# Minibinder mutations against a Mucilaginibacter paludis alkyl hydroperoxide reductase

The target was alkyl hydroperoxide reductase/thiol specific antioxidant/Mal allergen from Mucilaginibacter paludis.

Target sequence: MRRIALLNMRQLVLLLFSAATSMLGYAQQVKIITSNQLNSRFKKGEDTTYVVNFWATWCSPCIKELPSFEKLKKHNFIKPVRVILVSTDLRKKDLSYISAFVKKYHLTDDLYLLDEEPADYLSAISSKWTGSLPATLIIKPRKNNRAFYNRPLSYEELVSIIDAD

Starting minibinder: SEEERIKSYKAIYIGLKKLAVGKGDQKEVDELKKRISSPSIDPEFLKNLEQTVKDQLKQDPDHEVLKELQKILEERRKA

All structures and effects described here were computed, and none was confirmed by experiment.

## Design 1

Mutating glutamine 56 to glutamate was neutral for predicted binding. In binder helix 3, Gln56 had rested against target Trp58, which glutamate only grazed, and binder Asp55 lost its hydrogen bonds to target Ser60. A new contact between binder Tyr13 and target Thr130 may have offset this. The starting design remained the parent sequence.

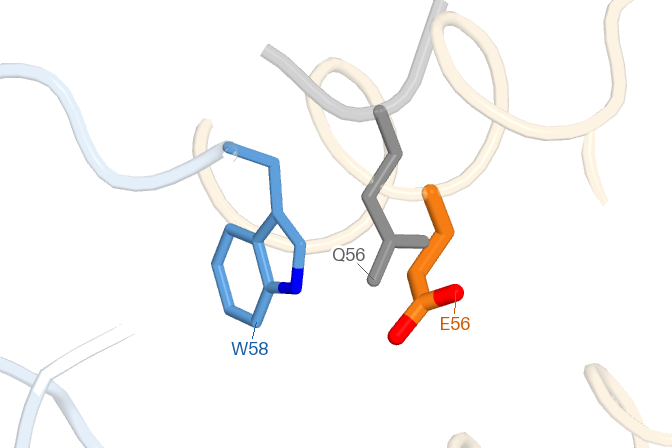
Glutamine 56 (gray) to glutamate (orange), beside target Trp58 (blue). Only one of the repeated predictions is pictured each time, with dashes for its possible hydrogen bonds; some don't hold up in repeat predictions, and the text doesn't count them.

## Design 2

Isoleucine 6 to asparagine read as a loss in predicted affinity and was dropped. In helix 1, isoleucine had packed against target Lys128 and Thr130, whereas the mutant could not be placed reliably. A polar amide probably made a poor substitute for that hydrocarbon surface.

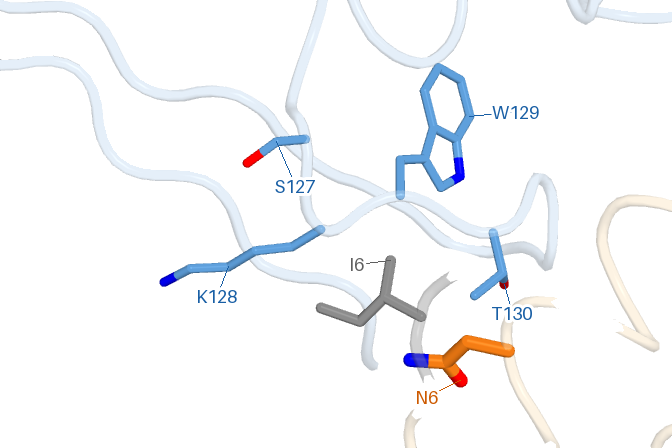
Isoleucine 6 to asparagine, near target Lys128 and Thr130.

## Design 3

Next to the parent sequence, the design with lysine 10 to arginine and valine 21 to isoleucine was predicted to bind better. Like lysine, Arg10 in helix 1 touched target Leu122 and Thr130 and hydrogen-bonded to Ser123 and the Ser127 backbone. It gave up packing on target Trp129 but added bonds to the Ser126 and Trp129 backbones, as suits a guanidinium group with several donors.

Ile21, in the same helix, kept valine's contact with target Leu90. Neither mutation was tested alone, so neither earned sole credit. Both entered the parent sequence.

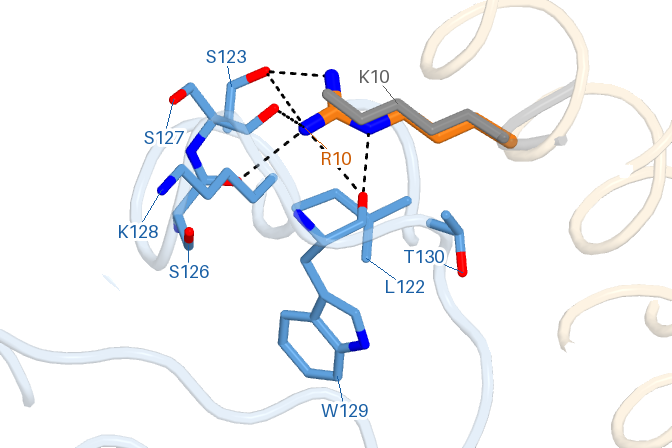
Lysine 10 to arginine, with target Leu122, Ser123 and Ser126 through Thr130.

## Design 4

The sequence containing tyrosine 13 to phenylalanine was predicted to bind about as tightly as the parent and was not adopted. Either ring, projecting from helix 1, lay against target Gly131 and Ser132, suggesting that the hydroxyl contributed little.

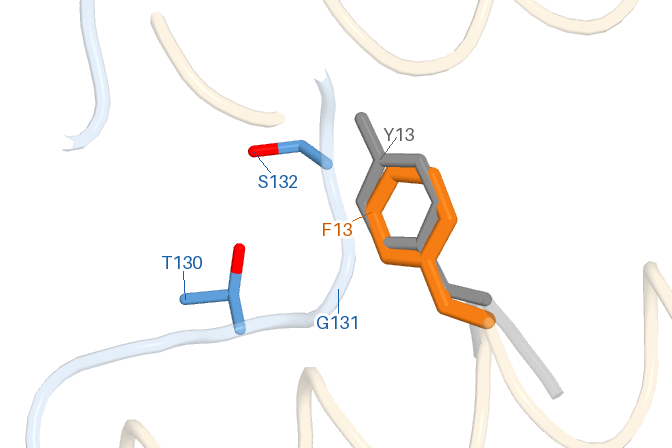
Tyrosine 13 to phenylalanine, beside target Gly131 and Ser132.

## Design 5

Isoleucine 6 to glutamine was a large downgrade to modelled binding, so isoleucine stayed. It had leaned on target Lys128, while glutamine left the binder's position uncertain. As with asparagine, polarity seemed unwelcome here.

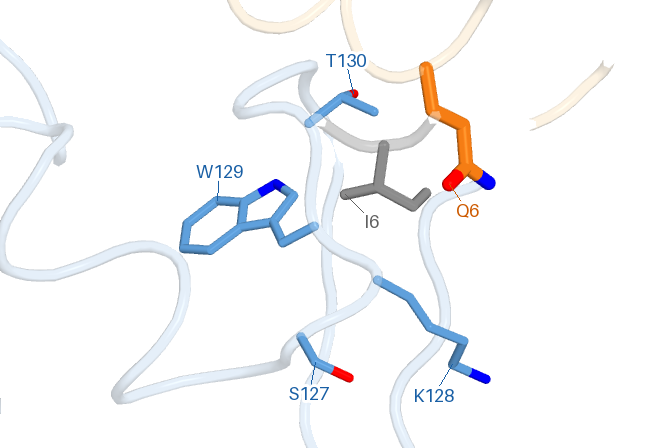
Isoleucine 6 to glutamine, near target Ser127 through Thr130.

## Design 6

The prediction for tyrosine 13 to glutamate was a large loss in affinity, and it was rejected. The ring had covered target Gly131 and Ser132, and no dependable arrangement emerged for the mutant. Burying a charge against that loop was probably costly.

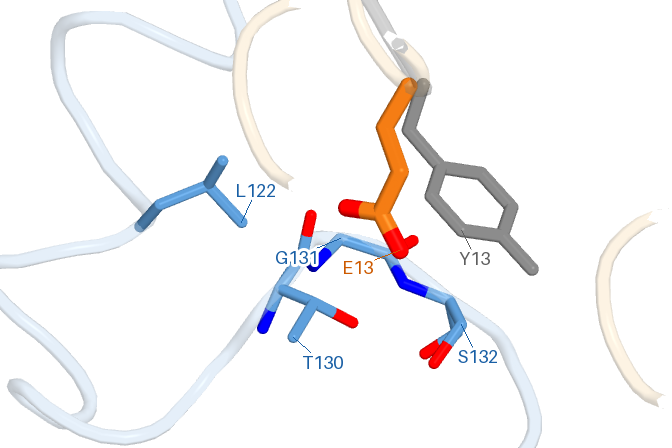
Tyrosine 13 to glutamate, overlaid on the parent pose near target Gly131 and Ser132.

## Design 7

Compared with the parent sequence, aspartate 55 to leucine gave weaker predicted binding and was discarded. Asp55 in helix 3 had touched target Trp58 and hydrogen-bonded to the side chain and backbone of Ser60. Leucine's side chain cannot form such bonds, which may explain why the mutant's placement was doubtful.

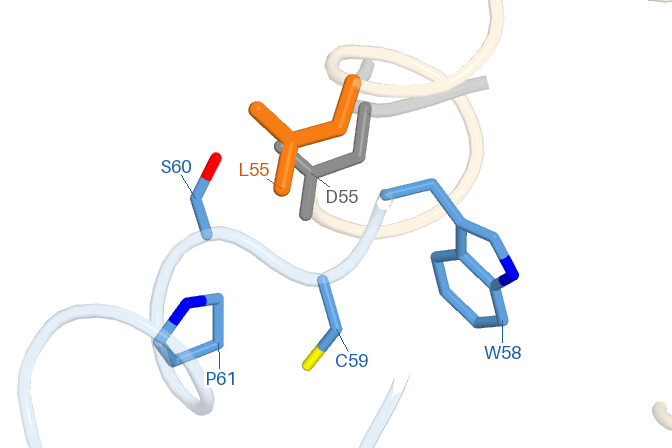
Aspartate 55 to leucine, overlaid on the parent pose near target Trp58 and Ser60.

## Design 8

The sequence containing arginine 10 to glutamate and tyrosine 13 to phenylalanine was predicted to bind far more loosely and was set aside. It had no trustworthy pose. Since Phe13 alone had been neutral, Glu10 was the likely cause: a carboxylate cannot donate arginine's hydrogen bonds to the target backbone.

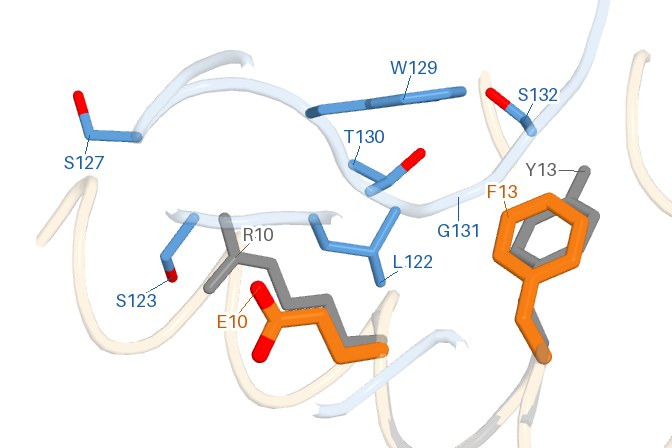
Arginine 10 to glutamate and tyrosine 13 to phenylalanine, overlaid on the parent pose near target Ser123, Trp129 and Gly131.

## Design 9

Arginine 10 to isoleucine was a severe downgrade to predicted binding, so arginine stayed. The complex became too uncertain to assign contacts. A short, nonpolar side chain presumably could not replace the bonds to target Ser123 and the following loop.

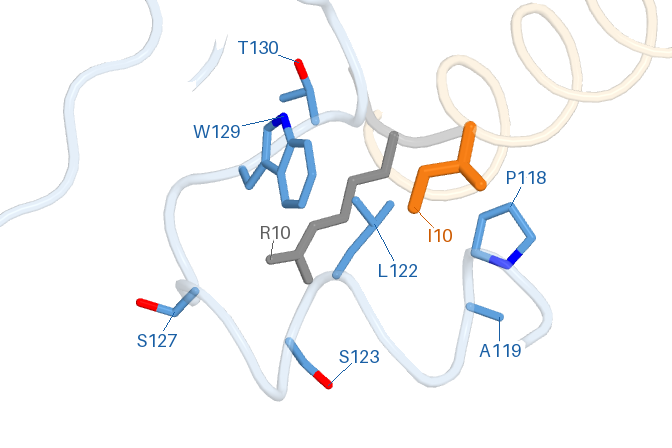
Arginine 10 to isoleucine, near target Leu122, Ser123 and Trp129.

## Design 10

Glutamine 59 to leucine read as a large gain in predicted affinity and joined the parent sequence. Both side chains reached from helix 3 to target Trp58, but nonpolar leucine probably suited the indole ring better. Elsewhere, binder Lys17 exchanged a hydrogen bond to the target Thr88 backbone for contact with target Pro118.

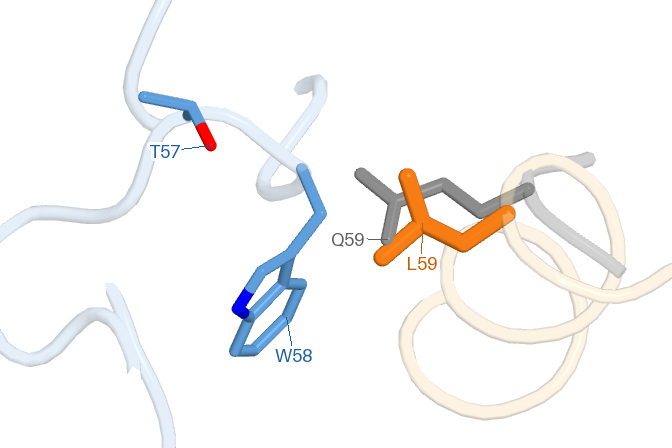
Glutamine 59 to leucine, beside target Thr57 and Trp58.

## Design 11

Against the parent sequence, the design with glutamate 28 to isoleucine was predicted to bind far worse and was dropped. Neither residue, in helix 2, touched the target consistently. Yet the binder shifted, separating its Arg10, Tyr13 and Lys17 from target Ser123, Gly131 and Pro118, respectively. The contacts did not explain the shift.

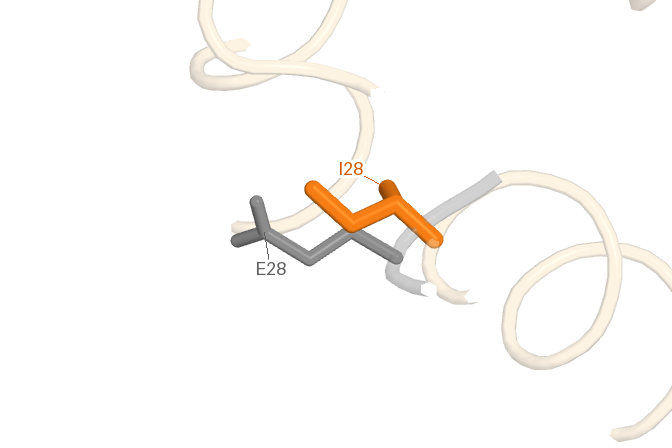
Glutamate 28 to isoleucine, with the parent overlaid on the new pose and no target residue close enough to draw.

## Design 12

The sequence containing isoleucine 6 to tyrosine and glutamine 56 to leucine was expected to bind much more loosely, and neither mutation was kept. Tyr6 retained contact with target Lys128 and added Thr130, while Leu56 settled against target Trp58, which glutamine had only brushed. However, binder Arg10 lost its hydrogen bonds to target Ser123, Ser126 and Trp129. The bulky tyrosine may have disturbed it, although that mutation was never tested alone.

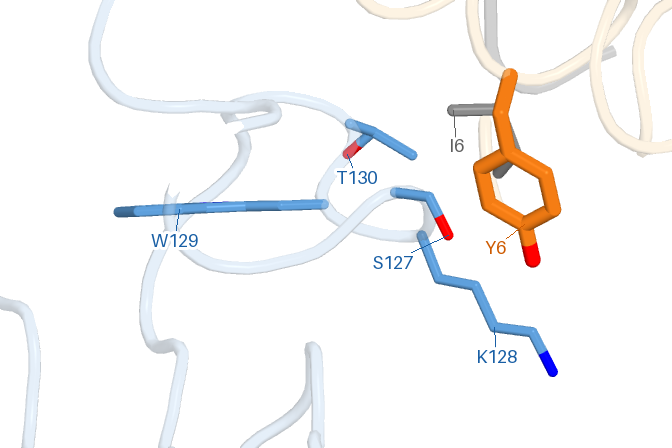
Isoleucine 6 to tyrosine, near target Lys128 and Thr130.

## Design 13

Arginine 10 to glutamine was a major downgrade to computed binding and was rejected. Glutamine still touched target Leu122 and Thr130 but made none of arginine's hydrogen bonds. The binder moved, and its Asn48 lost a bond to the target Leu133 backbone. Packing alone appeared insufficient at position 10.

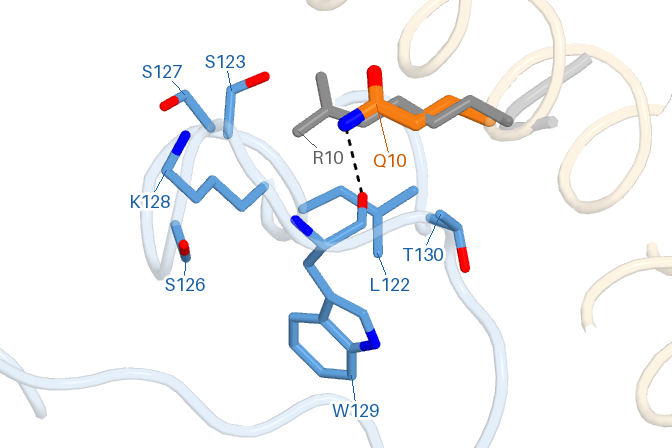
Arginine 10 to glutamine, with target Leu122, Ser123 and Ser126 through Thr130.

## Design 14

Tyrosine 13 to glutamate, now on the parent carrying Leu59, again brought a large predicted loss in affinity and was discarded. Ring contacts with target Gly131 and Ser132 gave way to an uncertain pose, so Leu59 apparently could not offset a charge here.

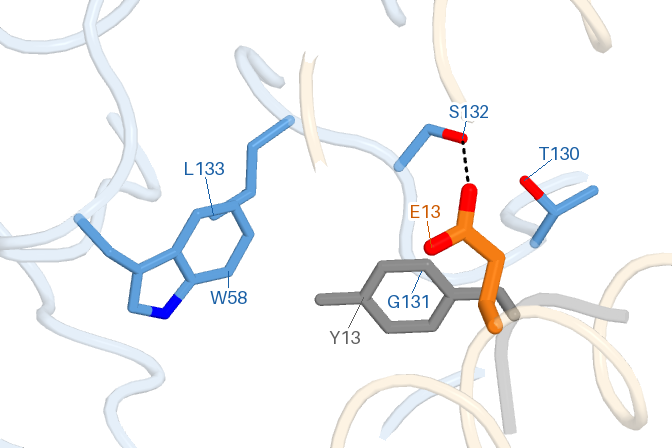
Tyrosine 13 to glutamate, near target Trp58, Gly131 and Ser132.

## Design 15

Relative to the parent sequence, isoleucine 14 to arginine gave far worse predicted binding and was dropped. From helix 1, isoleucine had nestled against target Pro118 and Leu122. Arginine found no lasting contact, and binder Lys17 also left Pro118. This nonpolar patch probably disfavored a long, charged side chain.

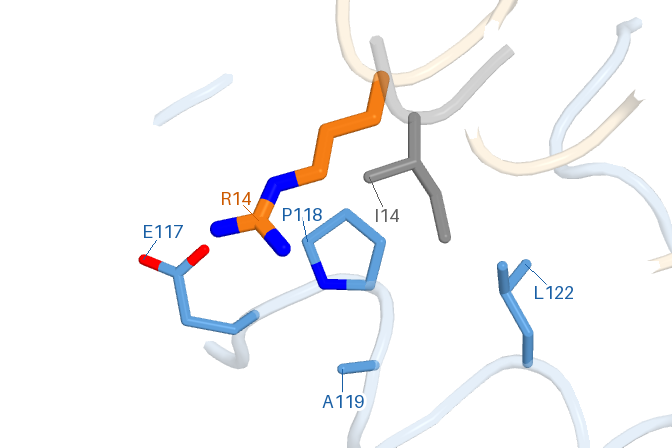
Isoleucine 14 to arginine, near target Pro118 and Leu122.

## Design 16

The sequence containing tyrosine 13 to methionine was predicted to bind more tightly and became the parent sequence. Methionine met the same target residues, Gly131 and Ser132, so the contacts alone did not explain the gain. Its flexible, nonpolar chain may have fitted the loop better than either aromatic ring.

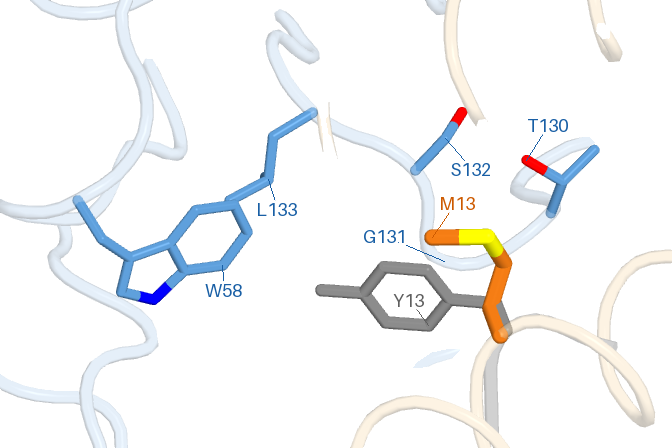
Tyrosine 13 to methionine, near target Trp58, Gly131 and Ser132.

## Design 17

Together, lysine 17 to glycine and glutamine 56 to leucine were neutral for predicted binding and were not carried forward. Glycine gave up lysine's contact from helix 1 to target Pro118, while leucine, like glutamine, lay against target Trp58. Either both mutations mattered little or their effects cancelled.

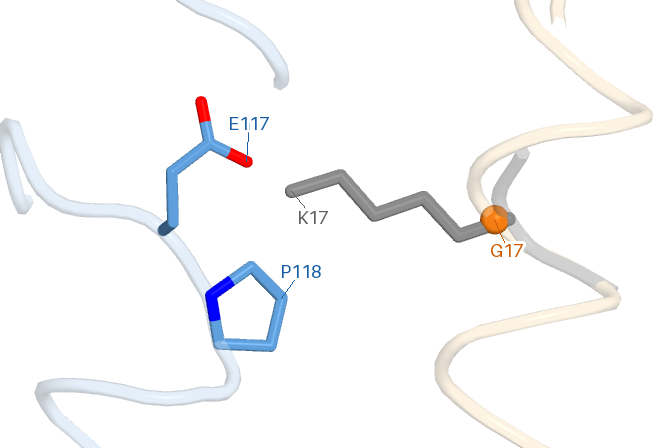
Lysine 17 to glycine, near target Glu117 and Pro118.

## Design 18

Lysine 17 to glycine alone read as a large loss in predicted affinity and was rejected. The binder had no reliable placement, perhaps because glycine removed the packing on target Pro118 and loosened helix 1. This suggested that Leu56 had compensated in design 17.

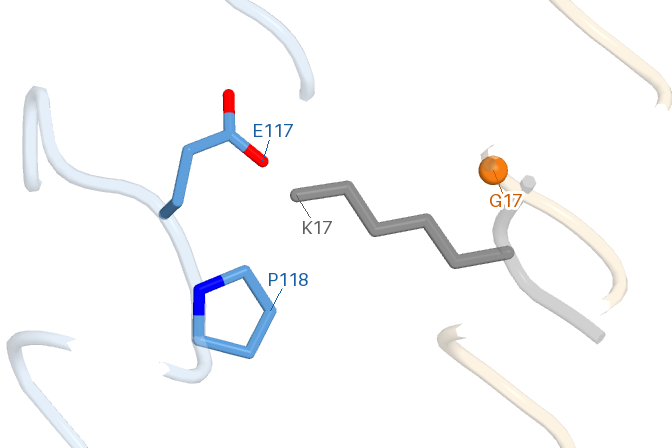
Lysine 17 to glycine, overlaid on the parent pose near target Glu117 and Pro118.

## Final design and target preferences

Design 16 was the best, with far stronger predicted binding than the start and a confidently modelled interface. It carried Arg10, Met13, Ile21 and Leu59.

Final sequence: SEEERIKSYRAIMIGLKKLAIGKGDQKEVDELKKRISSPSIDPEFLKNLEQTVKDQLKLDPDHEVLKELQKILEERRKA

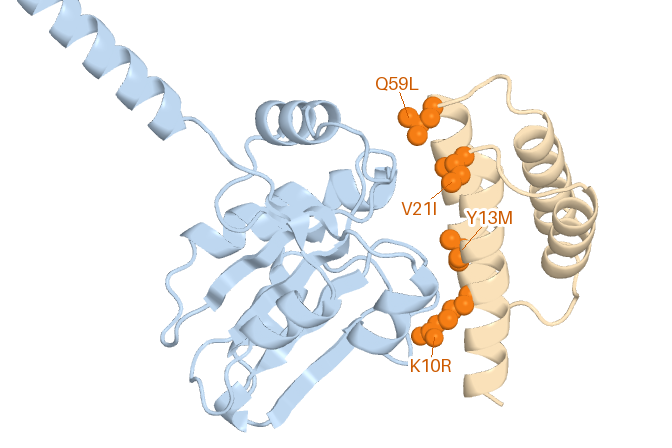
The final complex, with the target pale blue, the binder pale orange and mutated side chains as orange spheres.

On binder helix 1, the predictions favored arginine at position 10, hydrogen-bonding to target Ser123 and the Ser126 and Trp129 backbones. Around it they favored nonpolar packing: Ile6 on target Lys128, Met13 on Gly131 and Ser132, and Ile14 on Pro118. Binder Tyr9, Lys17 and Ile21 completed this face against target Thr130, Pro118 and Leu90, respectively.

On helix 3, they favored nonpolar Leu59 against target Trp58, alongside binder Thr52 and Gln56, with Asp55 as a hydrogen-bond acceptor for target Ser60.

They argued against amides at binder position 6, replacements for Arg10 that forfeit its hydrogen bonds, glutamate at 13, arginine at 14, glycine alone at 17 and leucine at 55. They also favored keeping Glu28 over isoleucine, even though it lay outside the interface.